# Nanobody mutations against a RimJ/RimL acetyltransferase

The target was a RimJ/RimL family protein N-acetyltransferase from Actinomycetes, or possibly one domain of it: MSMSDVMLTGYDVLLRHWTEHDAPAMVELFDTPDIAYRTPLPSPFDLAAAQEYLRMIQRTQAGGRRLHFAITVDGRQPRGEVLLNLETSSLGYGLGAAYRGQGLAARAVRLITEHAHRTLAMPRLYAQIEPDNHASIAVAQRVGFQLTDEAPDRVTDKGRTYELLTWVHAA

The starting binder was a nanobody (VHH) of 117 residues: QLQLVESGGGLVQAGGSLRLSCTASGSTERMGWFRQGPGKEREFVAVIGRDGVRTYYVDSVKGRFTISRDNAKNTLYLQMNSLKSEDTAVYYCAAYVEEGSKVKTYWGKGTRVTVSS

Folding the sequences together gives this model.
Amino acid sequence: MSMSDVMLTGYDVLLRHWTEHDAPAMVELFDTPDIAYRTPLPSPFDLAAAQEYLRMIQRTQAGGRRLHFAITVDGRQPRGEVLLNLETSSLGYGLGAAYRGQGLAARAVRLITEHAHRTLAMPRLYAQIEPDNHASIAVAQRVGFQLTDEAPDRVTDKGRTYELLTWVHAA
Amino acid sequence: QLQLVESGGGLVQAGGSLRLSCTASGSTERMGWFRQGPGKEREFVAVIGRDGVRTYYVDSVKGRFTISRDNAKNTLYLQMNSLKSEDTAVYYCAAYVEEGSKVKTYWGKGTRVTVSS
């Protein structure tokens, strides 16, 4: 059997690639008001949306544009996602509501940040976060991201226009 | 503006080898190779860090392709061994350049590789 999939372990976290069998778990994780509010993911995030997201993940990973990982503790139940945009050296992350508040996101983000610097040779890793997304900001700060002086990026999605501030982690 | 020029493409029999080169007009950080097969989207092949040591490959080329660089010459290489027909593509050089707090990707024009059976 080929072990061609990248799997990252550390800090009591296991990051694995998503599989087609994860679609129901993605619905459970991402079909929530806060995900609809803060991300461009479709709302409702039903099974068809999850299957389309998985197809997009497969295409972008094959094209080397992004890496998407399910956040797990033992490789089984997905609890959230971390992703890298390899073209922009940027990071996205989120946990399902049931898995928040126990340091899991910070451990997952620390692990993927080390991978970006050490394996993918990124000198800097960026994250874009709304200024009122205090939970995501706390995670970024705990891992050692610092706010840049870049102008905000404006995004319009689902009828809402909002600003994202850029944070950076240096190797 | 950073310029990237690929060379070394050509026609080769299956099982054969080719070495691609990409010369950059200035120093760079990470560099990589991508390819676009007929009727397909551009796909990642390999990336190399500035130190020439940290590398990452797509699974389909591991063990057959080797990415390397010579920073004194601003040149990136791809040694392609055990070539297969599915490796037929235009191969593109990419460089990732930090401009302020943002990363910009520069692309070469590509070099064609054709693998015949």
């Amino acid at each position: 059997m080929s072990m061609s999939d990248v799997m990252l372990t550390g800090y009591d976290v296991l990051l694995r690639h998503w599989t087609e069998h994860d679609a129901p778990a993605m619905v459970e994780l991402f079909d929530t008001p806060d995900i609809a509010y803060r991300t461009p993911l479709p709302s409702p995030f039903d099974l068809a949306a999850a299957q389309e997201y998985l197809r997009m993940i497969q295409r972008t990973q094959a094209g080397g544009r992004r890496l998407h990982f399910a956040i797990t503790v033992d490789g089984r139940q997905p609890r959230g996602e971390v992703l890298l945009n390899l073209e922009t050296s940027s990071l996205g992350y989120g946990l399902g509501a049931a898995y928040r508040g126990q340091g899991l996101a910070a451990r997952a983000v620390r692990l993927i940040t080390e991978h970006a610097h050490r394996t993918l040779a990124m000198p800097r890793l960026y994250a874009q976060i709304e200024p009122d997304n205090h939970a995501s900001i706390a995670v970024a700060q705990r891992v050692g991201f610092q706010l840049t002086d870049e102008a905000p990026d404006r995004v319009t999605d689902k009828g809402r226009t909002y600003e994202l501030l850029t944070w950076v982690h240096a190797a | 503006q950073l310029q990237l020029v690929e060379s070394g493409g050509g026609l080769v029999q299956a099982g054969g080898s080719l070495r691609l080169s990409c010369t950059a007009s200035g120093s760079t950080e990470r560099m990589g190779w991508f390819r676009q097969g007929p009727g397909k989207e551009r796909e990642f092949v390999a990336v190399i860090g500035r130190d020439g040591v940290r590398t990452y490959y797509v699974d389909s080329v591991k063990g057959r392709f080797t990415i390397s660089r010579d920073n004194a010459k601003n040149t990136l290489y791809l040694q392609m061994n055990s070539l297969k027909s599915e490796d037929t593509a235009v191969y593109y050089c990419a460089a990732y350049v930090e401009e302020g707090s943002k990363v910009k990707t520069y692309w070469g024009k590509g070099t064609r590789v054709t693998v015949s059976s």

The site on the target included its N-terminus, the segment from Leu86 to Ser89, a stretch running from helix through loop to strand between His117 and Tyr126, and a patch around Thr148 and Glu150. Numbering is sequential along each chain and follows no antibody scheme.

All structures were computer models, and all effects on binding were predicted from them rather than measured. Each candidate carried one mutation in the best binder so far, called the incumbent, and was compared with it.

## Isoleucine in place of Arg30

The first candidate put a branched hydrophobic side chain at position 30. The starting design had no reliable placement on the target, so the partners of its Arg30 were unknown. The candidate was predicted to bind more loosely than the incumbent. Its own placement was also uncertain, leaving no contacts to explain the loss.

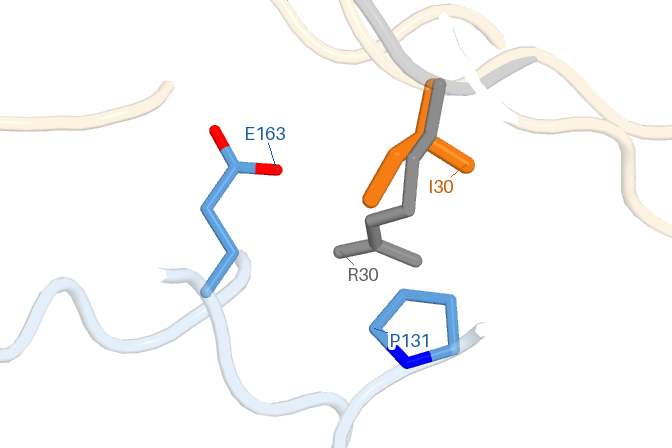
Isoleucine (orange) in place of Arg30 (gray) near target Pro131 and Glu163 (blue), with the old binder laid onto the new pose. Only one of the repeated predictions is pictured each time, with dashes for its possible hydrogen bonds; the description keeps to bonds found in a majority of the models.

## Valine in place of Arg30

Valine offered a smaller branched substitute for the same arginine. With this mutation, predicted affinity slipped. The model again settled on no dependable binding mode.

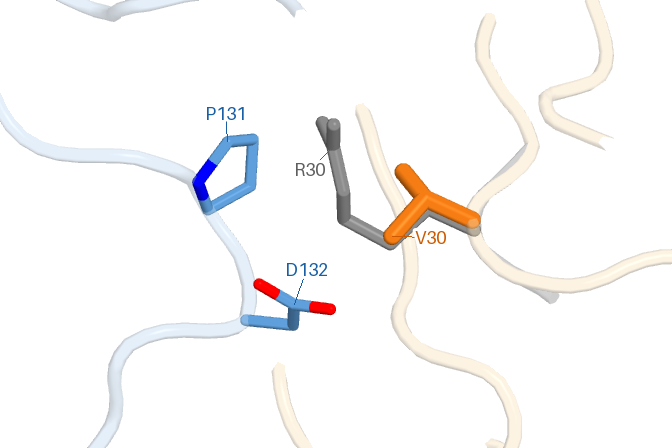
Valine in place of Arg30 near target Pro131 and Asp132, with the old binder laid onto the new pose.

## Leucine in place of Arg30

Leucine also removed the arginine's charge, but branched farther from the backbone. Given leucine, the binder was expected to bind the target worse. No trustworthy pose emerged, though three hydrophobic losses suggested that arginine's length or polar tip mattered.

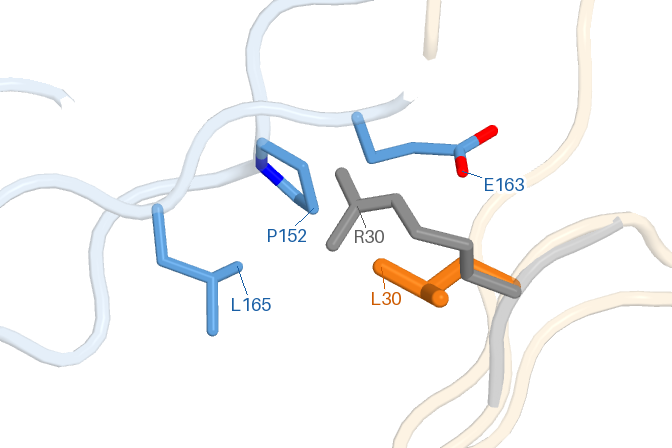
Leucine in place of Arg30 near target Pro152, Glu163 and Leu165, with the old binder laid onto the new pose.

## Leucine in place of Val103

This mutation added a carbon to the binder's Val103, whose partners were undefined in the starting design. The computed verdict was an impaired binder. Valine's compact shape may have fitted better, but the pose was too uncertain to tell.

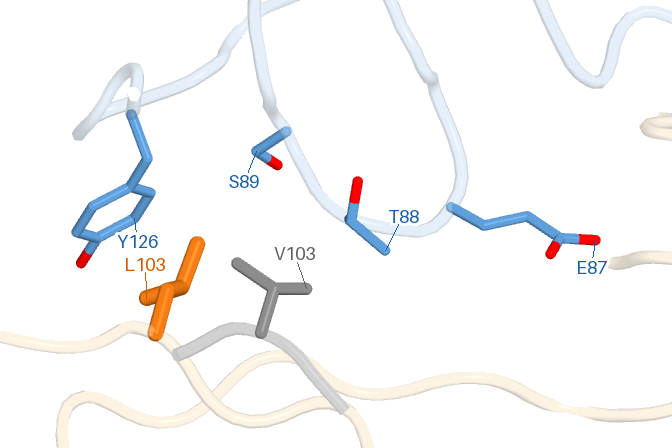
Leucine in place of Val103 near target Glu87, Thr88, Ser89 and Tyr126.

## Lysine in place of Tyr56

A flexible, positive side chain replaced the binder's aromatic Tyr56, which had no assignable contacts. Modelled binding came out looser than the incumbent's. The complex remained too poorly defined to say why, and the starting design stayed in place.

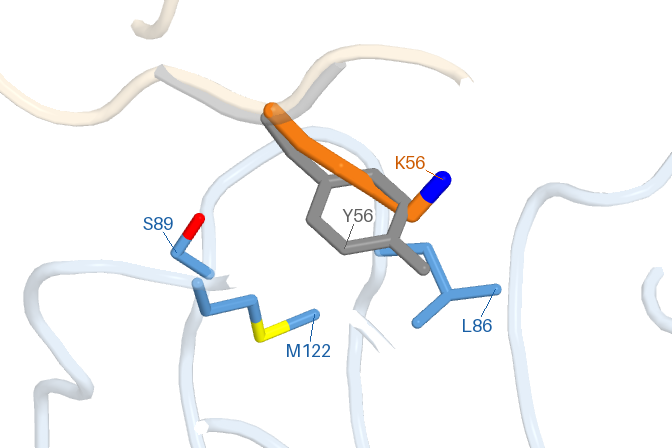
Lysine in place of Tyr56 near target Leu86, Ser89 and Met122, with the old binder laid onto the new pose.

## Glutamine in place of Thr105

The binder's Thr105, also without known partners, gave way to a longer neutral, polar residue. With glutamine there, predicted affinity climbed, and the candidate became the incumbent.

The binder now had a credible pose, with its Gln105 resting against target Glu87. The added length probably let it reach a surface that threonine could not.

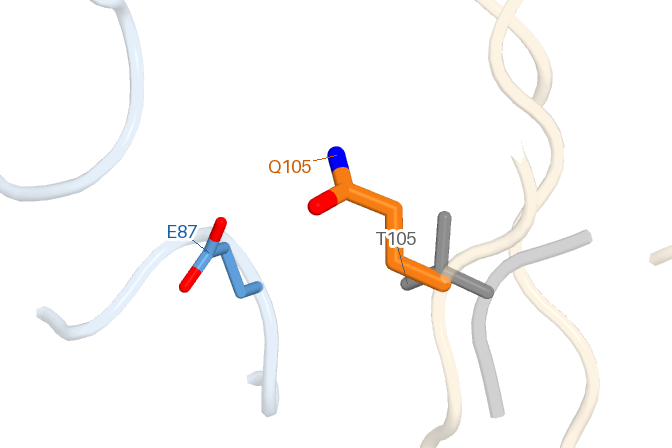
Glutamine in place of Thr105 beside target Glu87.

## Glutamine in place of Glu98

The binder's Glu98 lay against target Arg124 and formed a salt bridge with it. Glutamine kept the shape but removed the charge. Given this mutation, the binder was expected to bind far worse, and it could no longer be placed reliably. Because the two side chains are so close in size, the lost charge pairing was the likely cause.

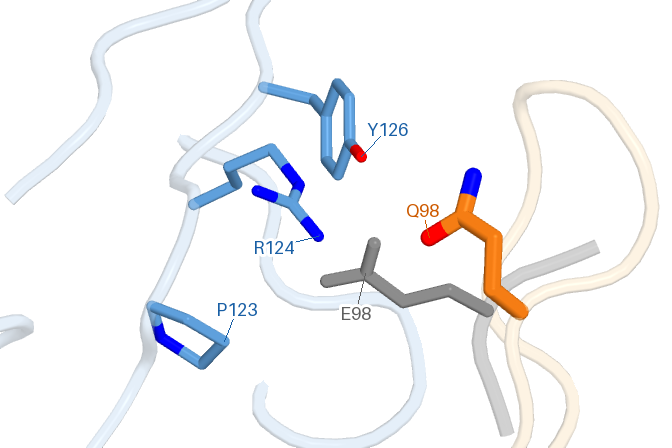
Glutamine in place of Glu98 near target Pro123, Arg124 and Tyr126, with the variant laid onto the earlier pose.

## Aspartate in place of Val47

Aspartate introduced a negative charge where the binder's Val47 only grazed target Leu120. The predicted verdict was a severely impaired binder, with no settled pose. A carboxylate is costly to shield from water beside a hydrophobic residue, which may explain why so light a contact proved so sensitive.

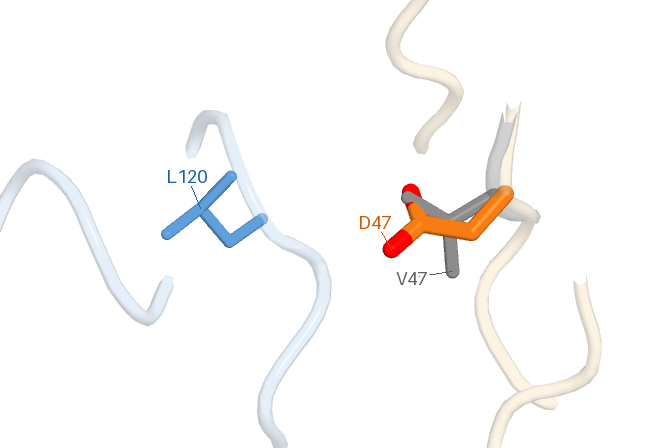
Aspartate in place of Val47 near target Leu120, with the variant laid onto the earlier pose.

## Arginine in place of Tyr56

In the incumbent, the binder's Tyr56 leaned on target Thr119 and Leu120 at the end of a helix. The arginine candidate was predicted to bind far more tightly and became the new incumbent.

Arg56 kept the contact with target Leu120 but not Thr119, while the binder's Arg30 gained one with target Ala121. A small shift in seating may have helped, though these contacts hardly explained so large a gain. Lysine had lost here on the starting background, so positive charge alone was probably not enough. Arginine's longer reach and flat guanidinium group, or the presence of the binder's Gln105, may have made the difference.

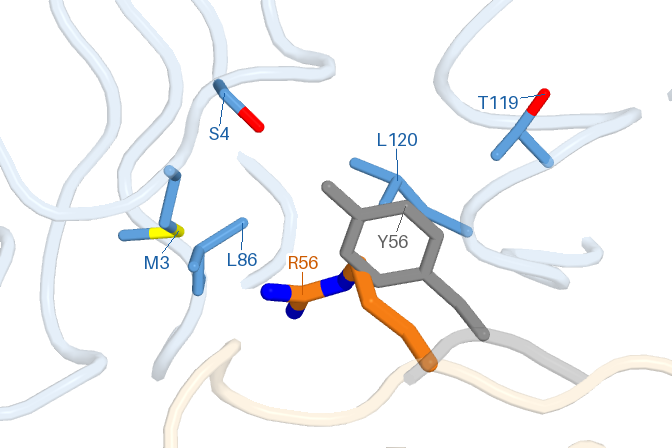
Arginine in place of Tyr56 with target Met3, Ser4, Leu86, Thr119 and Leu120.

## Arginine in place of Gln105

The binder's Gln105 touched target Glu87, and arginine brought an opposite charge toward that glutamate. With this mutation, predicted affinity fell sharply, and the pose became uncertain. Since glutamine had outdone both threonine and arginine, the position seemed to suit a neutral side chain of intermediate length. A nearby acid did not guarantee a useful salt bridge.

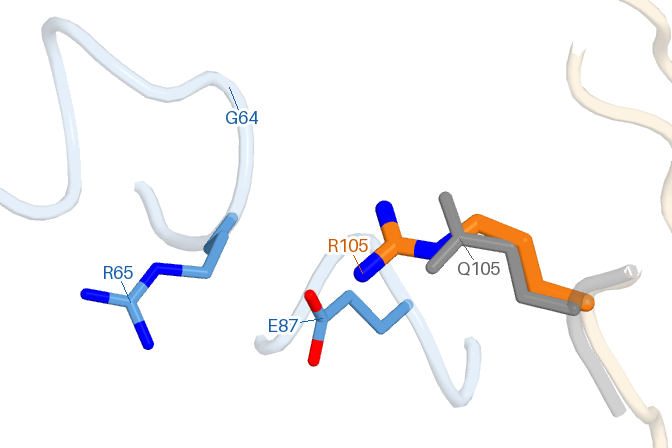
Arginine in place of Gln105 near target Gly64, Arg65 and Glu87, with the variant laid onto the earlier pose.

## Tryptophan in place of Tyr96

The binder's Tyr96 also sat against target Glu87. Given the larger ring system of tryptophan, the binder was expected to bind better, and the mutation was carried forward.

Trp96 hydrogen-bonded to the target backbone at Leu86 and Glu87, although the binder's Phe34 lost its contact with target Gly64. Loops often leave backbone carbonyls available, and the indole NH probably met them at a better angle than the tyrosine hydroxyl had.

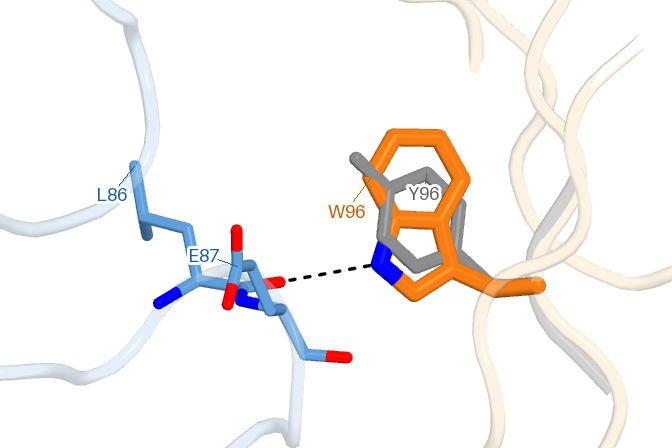
Tryptophan in place of Tyr96 beside target Leu86 and Glu87.

## Glutamate in place of Arg54

This mutation reversed the charge of the binder's Arg54, which hydrogen-bonded to the backbone of target His117 and touched target Ala121. The computed verdict was a greatly weakened binder that lacked a dependable pose. Carbonyls near a helix's C-terminal end favor positive hydrogen-bond donors, so glutamate was probably a poor match.

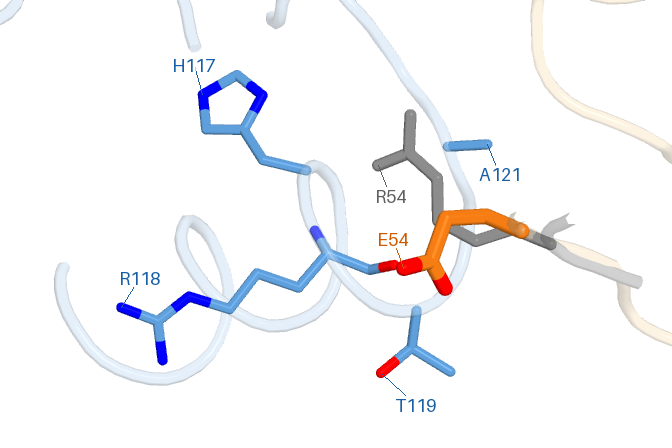
Glutamate in place of Arg54 near target His117, Arg118, Thr119 and Ala121.

## Tyrosine in place of Ser101

A large aromatic residue replaced the binder's small Ser101, which contacted target Thr148 and Glu150. Predicted binding was about on par with the incumbent's, so serine stayed. Tyrosine kept both contacts and also reached target Tyr126. The position evidently had room, but the extra contact brought no clear benefit.

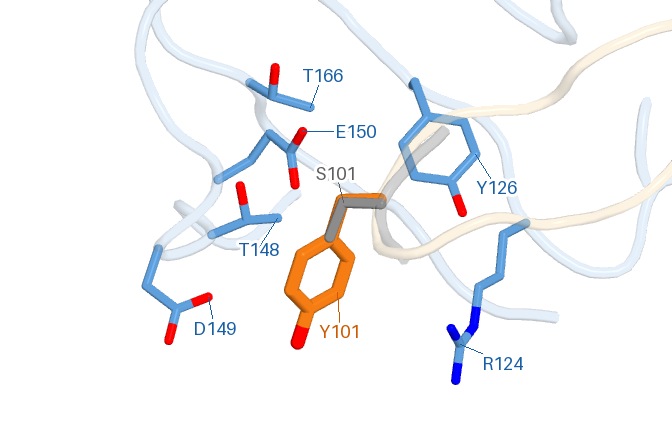
Tyrosine in place of Ser101 with target residues including Tyr126, Thr148 and Glu150.

## Leucine in place of Arg30, on a later background

By now the binder's Arg30 hydrogen-bonded to target Ser89 and lay along target Ala121 and Met122. With leucine there, predicted affinity dropped steeply, and no reliable pose remained. Leucine could offer hydrophobic packing but no side-chain hydrogen bond, a shortcoming that would also fit the earlier losses at this position.

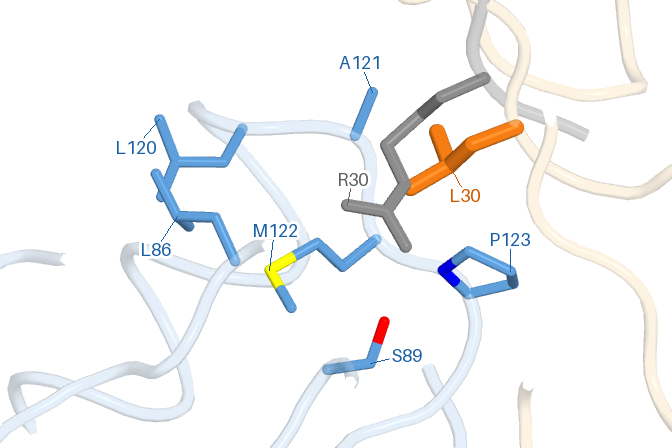
Leucine in place of Arg30 with target residues including Ser89, Ala121 and Met122.

## Tyrosine in place of Lys102

The binder's Lys102 pressed against target Glu150 and formed a salt bridge with it. Given tyrosine instead, the binder was expected to bind much worse. Its placement became doubtful, plausibly because a neutral ring could not replace the charge pair.

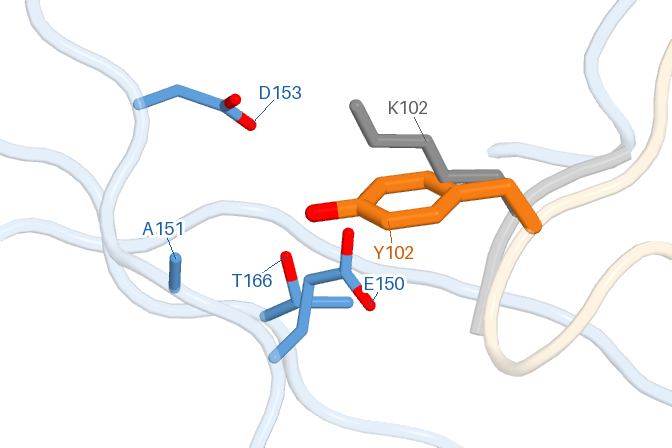
Tyrosine in place of Lys102 near target Glu150, Ala151, Asp153 and Thr166, with the variant laid onto the earlier pose.

## Leucine in place of Gly100

Leucine added a side chain at the binder's Gly100, which only brushed target Tyr126. The predicted verdict was a much poorer binder. Leucine made just glancing contact with target Tyr126 and Glu150, which did not explain the loss. The binder's loop may have needed a backbone shape that glycine adopts more easily.

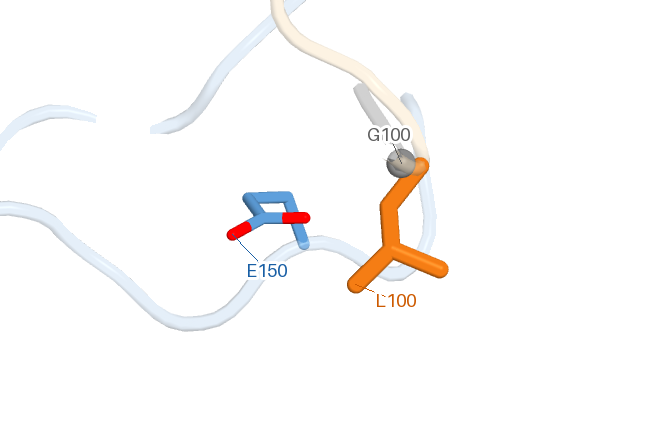
Leucine in place of Gly100 near target Glu150.

## Aspartate in place of Trp96

A short acid replaced the binder's Trp96, which hydrogen-bonded to the backbone of target Leu86 and Glu87. Modelled binding was far looser than the incumbent's, and the pose was no longer secure. Aspartate lacked the aromatic surface and hydrogen-bond donor of both tyrosine and tryptophan, and target Glu87 may also have repelled it.

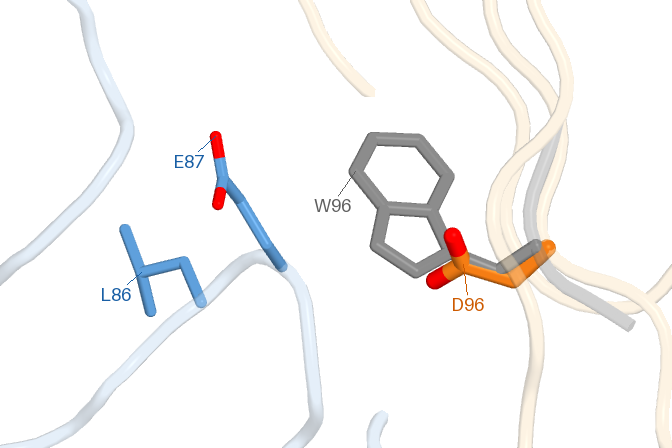
Aspartate in place of Trp96 near target Leu86 and Glu87, with the variant laid onto the earlier pose.

## Asparagine in place of Val103

The binder's Val103 nestled against target Thr88, Ser89 and Tyr126. With polar asparagine there, predicted affinity fell a long way.

Asn103 touched and hydrogen-bonded to target Ser89 but gave up target Thr88 and Tyr126. Elsewhere, the binder's Phe34 and Glu41 gained contacts with target Gly64 and Arg59, respectively, while its Glu98 lost the salt bridge to target Arg124. The new contacts apparently could not repay those losses. Together with the earlier leucine result, this suggested a need for a compact hydrophobic residue.

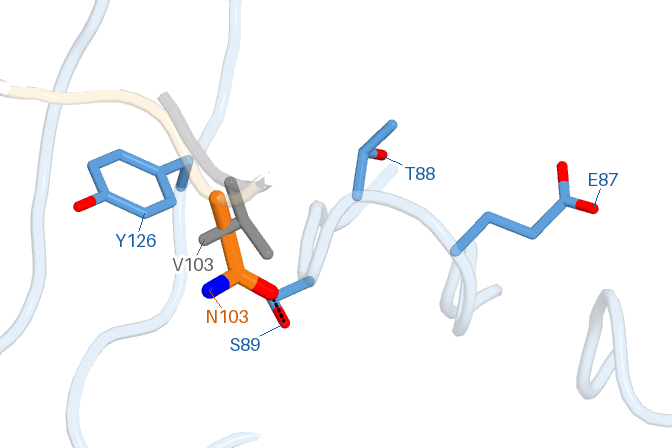
Asparagine in place of Val103 near target Glu87, Thr88, Ser89 and Tyr126.

## The resulting design and what the target favored

The best design overall was: QLQLVESGGGLVQAGGSLRLSCTASGSTERMGWFRQGPGKEREFVAVIGRDGVRTRYVDSVKGRFTISRDNAKNTLYLQMNSLKSEDTAVYYCAAWVEEGSKVKQYWGKGTRVTVSS

It carried glutamine in place of Thr105, arginine in place of Tyr56 and tryptophan in place of Tyr96. It was predicted to bind far better than the start, with a confidently modelled interface.

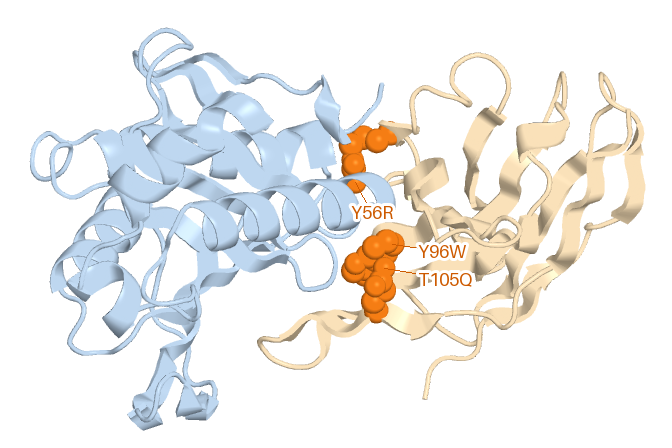
The whole final complex, with the target in pale blue, the binder in pale orange and the binder's Arg56, Trp96 and Gln105 as orange spheres.

Along the target's Leu86 to Ser89 segment, the predictions favored a binder with tryptophan at 96 to bond to the backbone, neutral glutamine at 105 and compact valine at 103. Around the target's His117 to Met122 stretch, they favored arginines at binder positions 30, 54 and 56, all providing packing and the first two also hydrogen bonds. They also favored two charge pairs, binder Glu98 with target Arg124 and binder Lys102 with target Glu150.

The binder's Glu29 touched target Pro123, and its Phe44 and Asp59 met the target's N-terminus, but their preferences went untested. Binder position 101 accepted either serine or tyrosine.

In the binder, the predictions argued against neutralizing either salt-bridging residue, putting aliphatic residues at 30, or placing acids at 47, 54 or 96. They also disfavored bulk at 100, a larger or polar residue at 103, arginine at 105 and, on the starting background, lysine at 56.